# Nanobody substitutions against Staphylococcus epidermidis class A sortase

The target was class A sortase from Staphylococcus epidermidis.

Target sequence: MEQTYKNLNNGGLKFKPNSYVDNIKYLDSDKSKLDSNINYNFKSVKPINLLDIKDAKLDKRYVRGQIVIPSINLDLPILQGVSNNNLWFGASTMKSNQKLGEGNYALAGHTTDNSSLLFTPLHHIKYGDSIYLTDSVNIYIYKTDSIKIVSPNRGEVIRDDDNNKLLTLVTCSDVKGTNRLIIQAKFIKKEKLSQGNIGIFKL

Starting nanobody, numbered sequentially along its chain: QVQLVESGGGLVQSGDSLRLSCTASGRISNNFDRGWYRQAPGKRRELVADIFSTGIANYADSVKGRFTISRDNTKDTVYLQMNSLKPEDTAVYYCNAESLLFDVDYWGKGTQVTVSS

Backbone model:
Amino acid sequence: MEQTYKNLNNGGLKFKPNSYVDNIKYLDSDKSKLDSNINYNFKSVKPINLLDIKDAKLDKRYVRGQIVIPSINLDLPILQGVSNNNLWFGASTMKSNQKLGEGNYALAGHTTDNSSLLFTPLHHIKYGDSIYLTDSVNIYIYKTDSIKIVSPNRGEVIRDDDNNKLLTLVTCSDVKGTNRLIIQAKFIKKEKLSQGNIGIFKL
Amino acid sequence: QVQLVESGGGLVQSGDSLRLSCTASGRISNNFDRGWYRQAPGKRRELVADIFSTGIANYADSVKGRFTISRDNTKDTVYLQMNSLKPEDTAVYYCNAESLLFDVDYWGKGTQVTVSS
Repeated sequence: MEQTYKNLNNGGLKFKPNSYVDNIKYLDSDKSKLDSNINYNFKSVKPINLLDIKDAKLDKRYVRGQIVIPSINLDLPILQGVSNNNLWFGASTMKSNQKLGEGNYALAGHTTDNSSLLFTPLHHIKYGDSIYLTDSVNIYIYKTDSIKIVSPNRGEVIRDDDNNKLLTLVTCSDVKGTNRLIIQAKFIKKEKLSQGNIGIFKL
Repeated sequence: QVQLVESGGGLVQSGDSLRLSCTASGRISNNFDRGWYRQAPGKRRELVADIFSTGIANYADSVKGRFTISRDNTKDTVYLQMNSLKPEDTAVYYCNAESLLFDVDYWGKGTQVTVSS
């Protein structure tokens, strides 16, 4: 069975077999098993190393969305959980029950020696920069409001805030993993994906 | 509409090298998994290699150690360096871009590679 992901059916694009429902049902069973193995411990994430990733394979079952920050040329998949494997391919959710546009949606990603890979471009983000996320149904727009460097034991930064809808992006302050760079952004709006707004994702 | 354009195919002798290139006609997301597939006459299309935006690559067993896939995201281009070519590598080679999240899949028209013994 070919693994596929569904999106809006845009005229002129090739259409793959509809396996979205099948993937959801398999993920419910596999997701229960996958969820039990998913690491959400912020401190246990190791810095990326090329020798560690030479046999890595993207497991598309964990893909949940896409994040784009045009001002810094960041464009990554969003993956469920902070496993070492997921972090080699994109931004990883830091809490099991977080939802876009609600609470404090938190993502972790690696800082690397390459200025364009993974979360490394976050070191150049500026206040007011727009952050666009999608779950393939809606687009969620946030604006950068806080940029801080904190110790690795400040886990409260990803805690939900009942009064605010936040996005929190977490990466290492350097390739050695000394401290953490924390970007927080405030929710601006949610729109259904359409031909008029999907262009930011360069499909 | 994005188009993928392959180049670099041709007729070579066993043991020779070729380098295939595939360029997208416009800027596409780095979230596309890029790949090379091939189809020999009378056979099913098979994956040769694919590569994610971070440079992590996978290869078919039949080409490991001989072929190297790479990508240049700034040029929207993926490459396949084919060394130590064998007659069994003769096929039409197709490049591919497959979205990780959306149901979007681009294919090139293919480029012929022929390896004579």

All structures were predicted, and every binding outcome was computed from them rather than measured.

## Step 1: F52N

F52N, in CDR2, lowered predicted affinity relative to the starting design. The phenylalanine had rested against target P77 and F89, whereas asparagine only grazed F89. A small polar side chain probably covered this hydrophobic surface poorly.

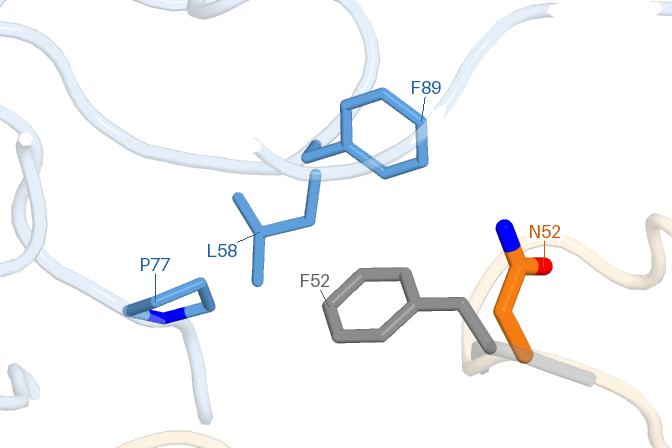
F52N, with the old side chain gray, the new one orange, and target L58, P77 and F89 blue. In every panel, a dashed line is a polar contact in that particular model; the text counts only contacts that most of the models share.

## Step 2: F52Y

Predicted affinity was higher with F52Y, which became the running best. Tyrosine kept the contact with target F89, exchanged P77 for L58 and hydrogen-bonded to the L58 backbone. Its hydroxyl apparently added a polar anchor while the ring preserved aromatic packing.

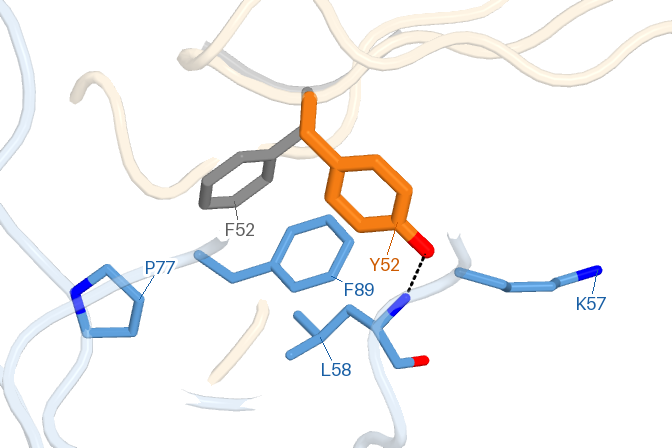
F52Y beside target K57, L58, P77 and F89.

## Step 3: I28Y+S29T

The CDR1 pair I28Y+S29T gave much lower predicted affinity than the running best. Binder S29 had hydrogen-bonded to target Q66 and D75 and, backbone to backbone, to K202. In a shifted pose, threonine kept only the D75 bond, while residue 28 remained peripheral. The lost bonds may explain the drop, but neither substitution was tested alone.

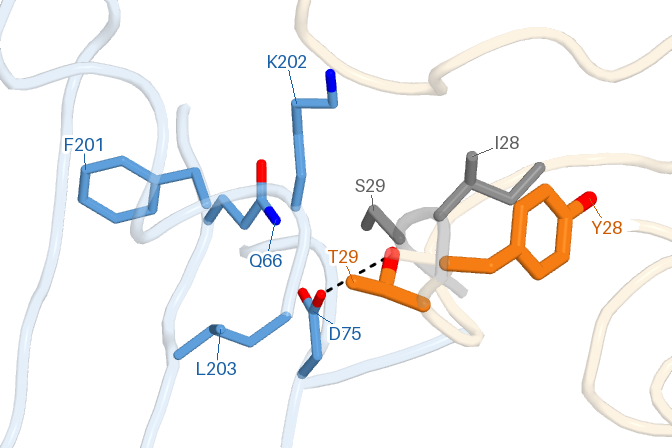
I28Y+S29T near target Q66, D75, K202 and L203.

## Step 4: S99L

With S99L in CDR3, predicted affinity was lower. A backbone hydrogen bond to target K16 gave way to packing against L203, and the pose moved. Binder L101 lost target V63, and binder Y106 lost its bond to the L203 backbone, suggesting that the added bulk disturbed neighboring contacts.

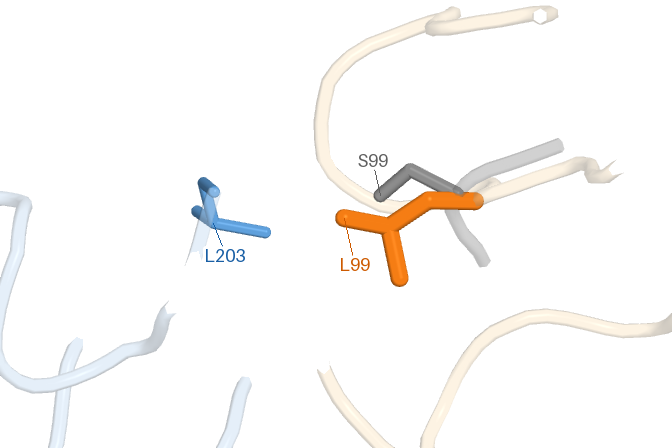
S99L beside target L203.

## Step 5: F32L

The CDR1 substitution F32L lowered predicted affinity. Phenylalanine had lain against target L203, which leucine scarcely reached. The pose shifted and binder L101 lost target V63, so hydrophobicity without the broad ring seemed insufficient.

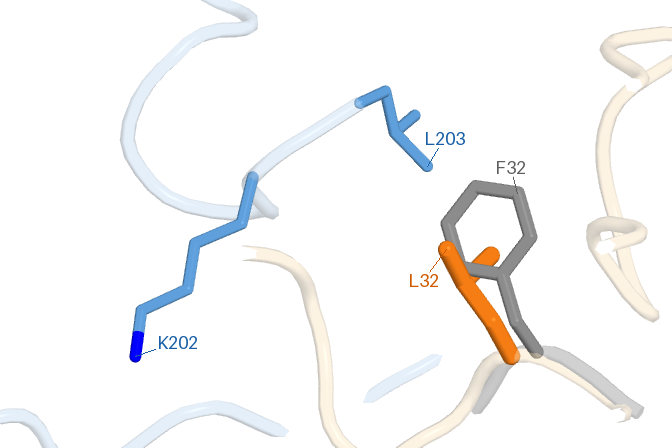
F32L near target K202 and L203.

## Step 6: N30L

N30L, in CDR1, gave higher predicted affinity and joined F52Y in the running best. Both residues lay against target D75 and bonded to it through their own backbone, which requires no polar side chain. These unchanged contacts did not explain the gain.

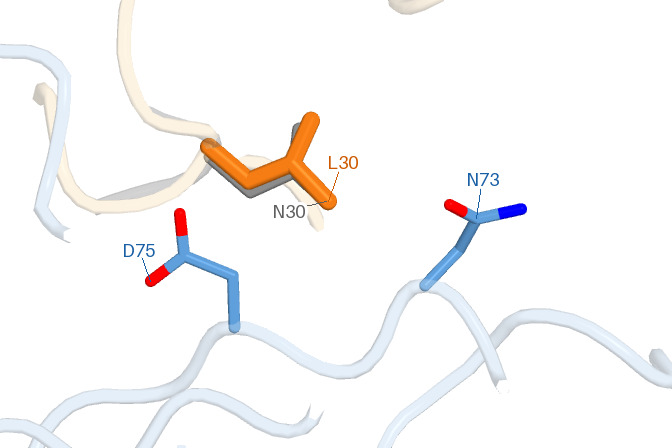
N30L beside target N73 and D75.

## Step 7: Y106W

Predicted affinity fell with Y106W in CDR3. Tyrosine had hydrogen-bonded to the backbone of target L203, while tryptophan found no stable contact. The larger ring, which lacks a hydroxyl, probably could not reproduce that bond's geometry.

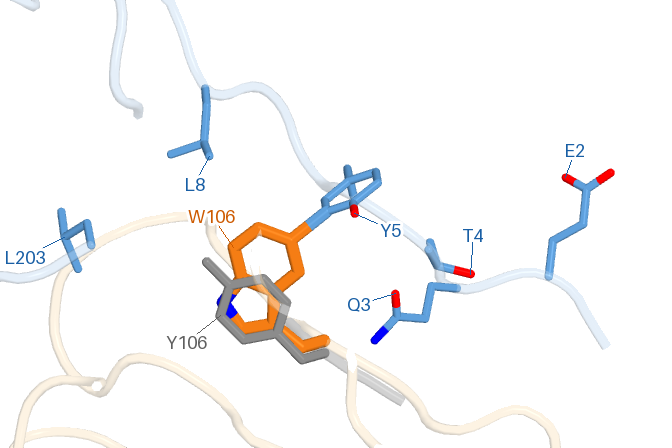
Y106W with target Q3, T4, L8 and L203.

## Step 8: D105E

D105E, in CDR3, left predicted affinity about the same and was not kept. Aspartate had only brushed target Q3, and the longer, equally charged glutamate had no lasting partner. Binder Y52 and N58 gained contact with target K57, without evident benefit.

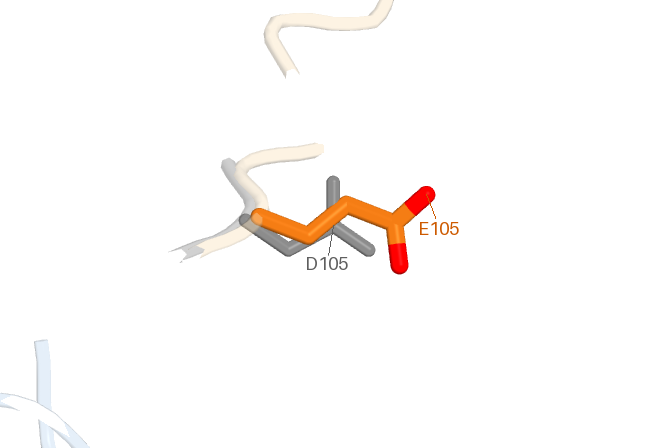
D105E, with no target residue close enough to draw.

## Step 9: S29E

Predicted affinity was much lower for S29E in CDR1. The variant could not be placed reliably on the target, so its contacts were unknown. Serine had bonded to target Q66, D75 and K202; glutamate may have been too long for that site and repelled by D75.

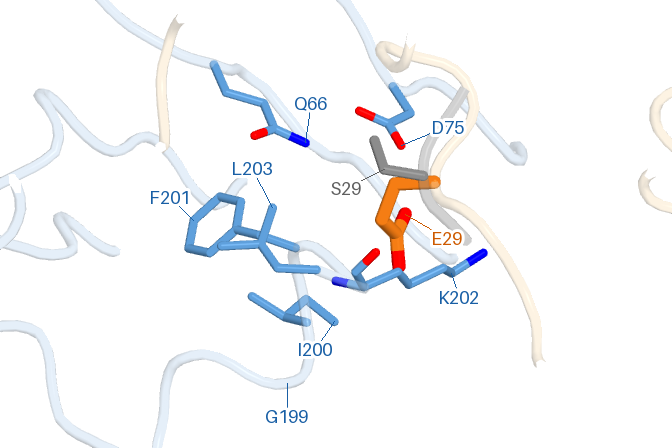
S29E laid onto the earlier design's pose, near target Q66, D75 and K202.

## Step 10: Y52N

Y52N, in CDR2, sharply lowered predicted affinity. Asparagine still touched target F89 but gave up both the packing and the backbone bond at L58. Binder N58 also lost its bond to the backbone of target A56. The short amide probably could not span the site as tyrosine had.

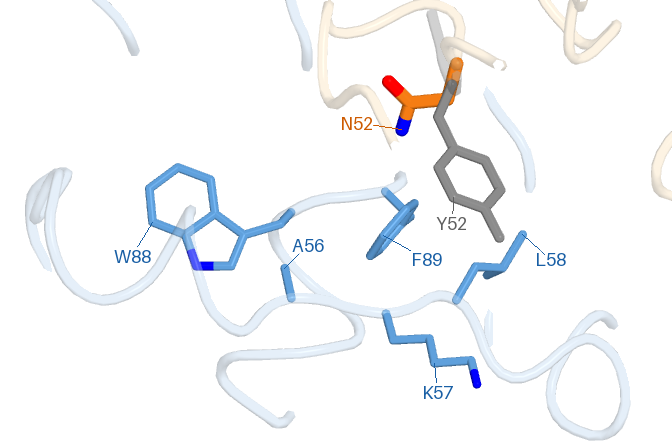
Y52N among target A56, L58, W88 and F89.

## Step 11: Y52I

At the same position, Y52I gave lower predicted affinity than the running best. Isoleucine retained target F89, but the L58 contacts and the bond from binder N58 to target A56 disappeared again. The milder loss than with asparagine suggested that hydrophobic bulk partly replaced the ring.

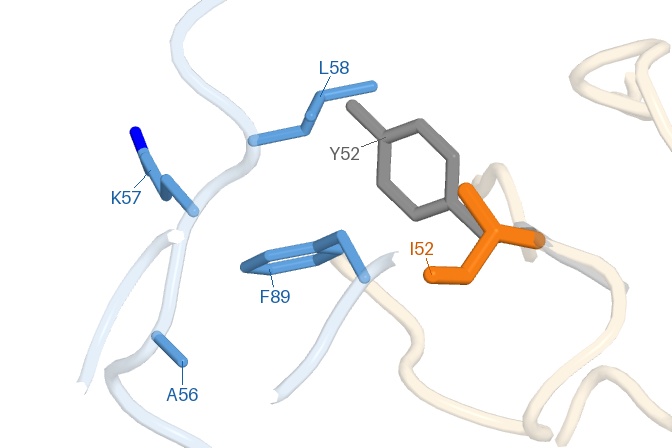
Y52I near target A56, K57, L58 and F89.

## Step 12: L101T

Predicted affinity was essentially unchanged by L101T in CDR3, and the running best kept leucine. That side chain had contacted target F15, V63, G65 and S136. Threonine sat against G65 and Q66 and hydrogen-bonded to the G65 backbone, perhaps offsetting the lost hydrophobic contact.

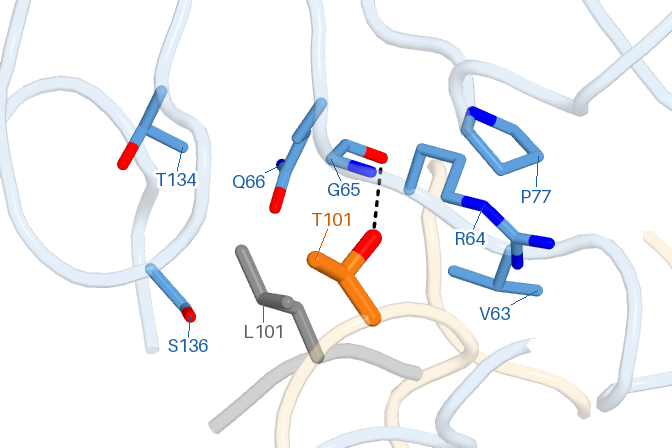
L101T among target V63, G65, Q66 and S136.

## Step 13: S29I

S29I, in CDR1, led to much lower predicted affinity. Isoleucine retained none of serine's bonds to target Q66, D75 and K202. The pose changed, separating binder L30 from target D75, and new hydrogen bonds elsewhere did not compensate. The site appeared to need a small polar residue.

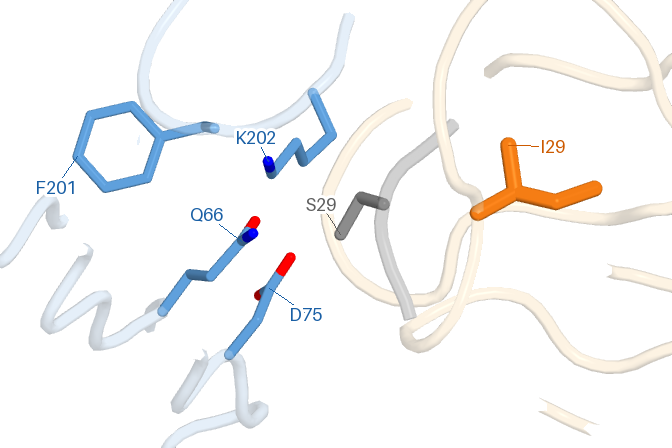
S29I near target Q66, D75, F201 and K202.

## Step 14: F102W

Predicted affinity dropped with F102W in CDR3. Both rings nestled among target L13, S136, L193 and L203; tryptophan traded I198 for T134 and added a hydrogen bond to Q66. However, binder N31, L100 and L101 lost target Q66, P77 and S136, respectively. Although L101 found other partners, the larger ring may have unsettled the surrounding fit.

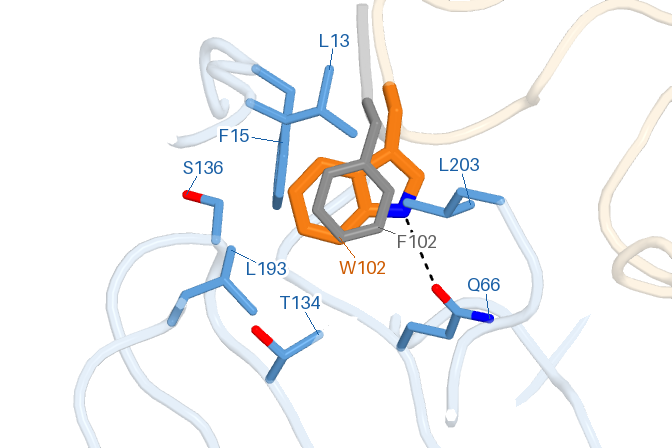
F102W among target L13, Q66, T134, L193 and L203.

## Step 15: S53D+N58T

Together, S53D+N58T in CDR2 made predicted affinity much lower. Binder N58 had touched target D55 and bonded to the A56 backbone, and threonine did neither. Residue 53 stayed marginally in contact with target L117. The lost bond, the added charge or both could have been responsible.

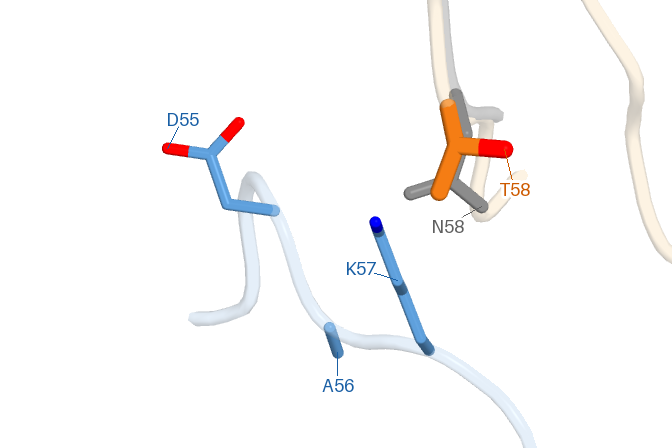
N58T beside target D55, A56 and K57.

## Step 16: S99P

The CDR3 substitution S99P lowered predicted affinity. Serine and proline each only skimmed target L203, but binder L101 lost target V63, as it had with S99L. Proline's constrained backbone may have altered the loop's shape.

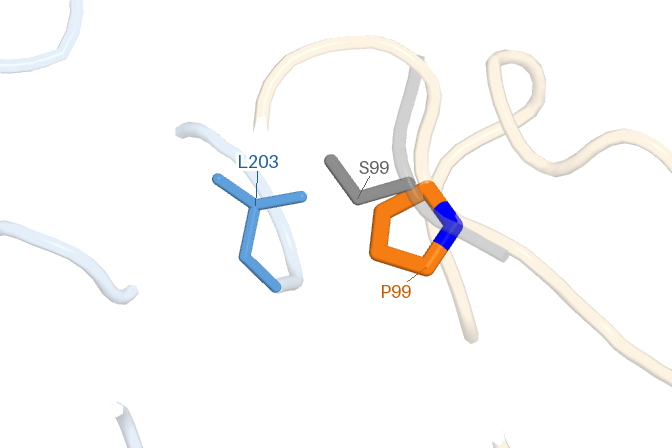
S99P beside target L203.

## Step 17: D103G

Predicted affinity was lower with D103G in CDR3. Aspartate had loosely bordered a target patch including K6, K14 and K16, and glycine still grazed the latter two. No firm contact was lost, so weaker charge attraction or greater loop flexibility remained only possible explanations.

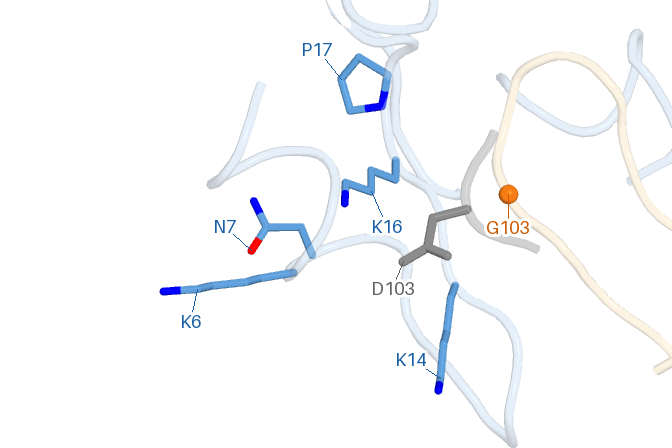
D103G near target K6, K14 and K16.

## Step 18: N31S+D33L

N31S+D33L, in CDR1, gave higher predicted affinity and was kept. Binder N31 had bonded to target Q66 and packed against Q66, L76 and P77, all of which serine merely brushed. Binder D33 had grazed target K60, while leucine had no stable partner. The pose shifted, bringing binder I51 and S70 against target N7, which also bonded to the backbone of binder G55. The gain may have come from this repositioning, and could not be assigned to either substitution.

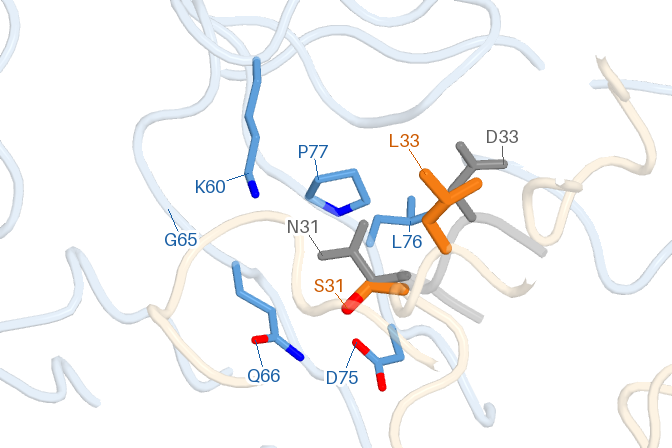
N31S+D33L with target K60, Q66, D75, L76 and P77.

## The design with N30L+N31S+D33L+F52Y

The overall best design carried N30L+N31S+D33L+F52Y. Its predicted affinity was much higher than that of the starting nanobody, and its interface was modelled with confidence.

Final sequence: QVQLVESGGGLVQSGDSLRLSCTASGRISLSFLRGWYRQAPGKRRELVADIYSTGIANYADSVKGRFTISRDNTKDTVYLQMNSLKPEDTAVYYCNAESLLFDVDYWGKGTQVTVSS

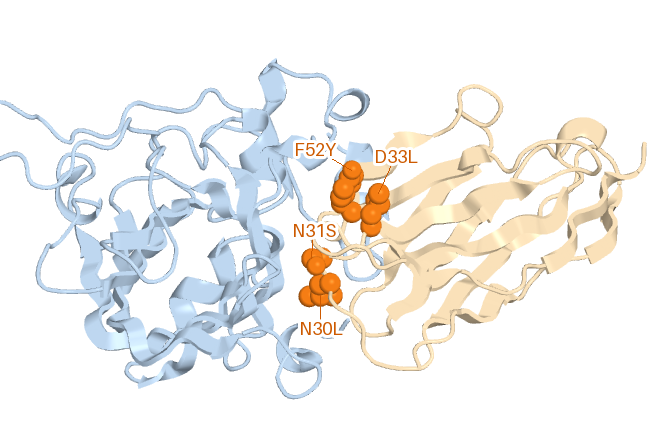
The final complex, with the target pale blue, the binder pale orange and the substituted side chains as orange spheres.

## What the predictions favored

In CDR1, the predictions favored serine at binder position 29, bonded to target Q66, D75 and K202, and phenylalanine at 32 against target L203. Leucine was preferred to asparagine at 30, and S31 with L33 was favored as a pair.

In CDR2, tyrosine was the best residue tried at 52, spanning target L58 and F89. Binder I56 covered target I53, A56, W88 and F89, while framework residues S70 to D72 met target N7 to N9, although these binder positions were never varied.

In CDR3, binder E98 formed a salt bridge with target K60, and L100, L101 and F102 supplied hydrophobic packing. Position 101 tolerated a hydrogen-bonding threonine. The predictions also favored retaining the small S99, the acidic D103 and the tyrosine at 106.

The changes to avoid, by these predictions, were larger side chains at 29, nonaromatic residues at 32 or 52, leucine or proline at 99, glycine at 103, tryptophan at 102 or 106, and the pair S53D+N58T.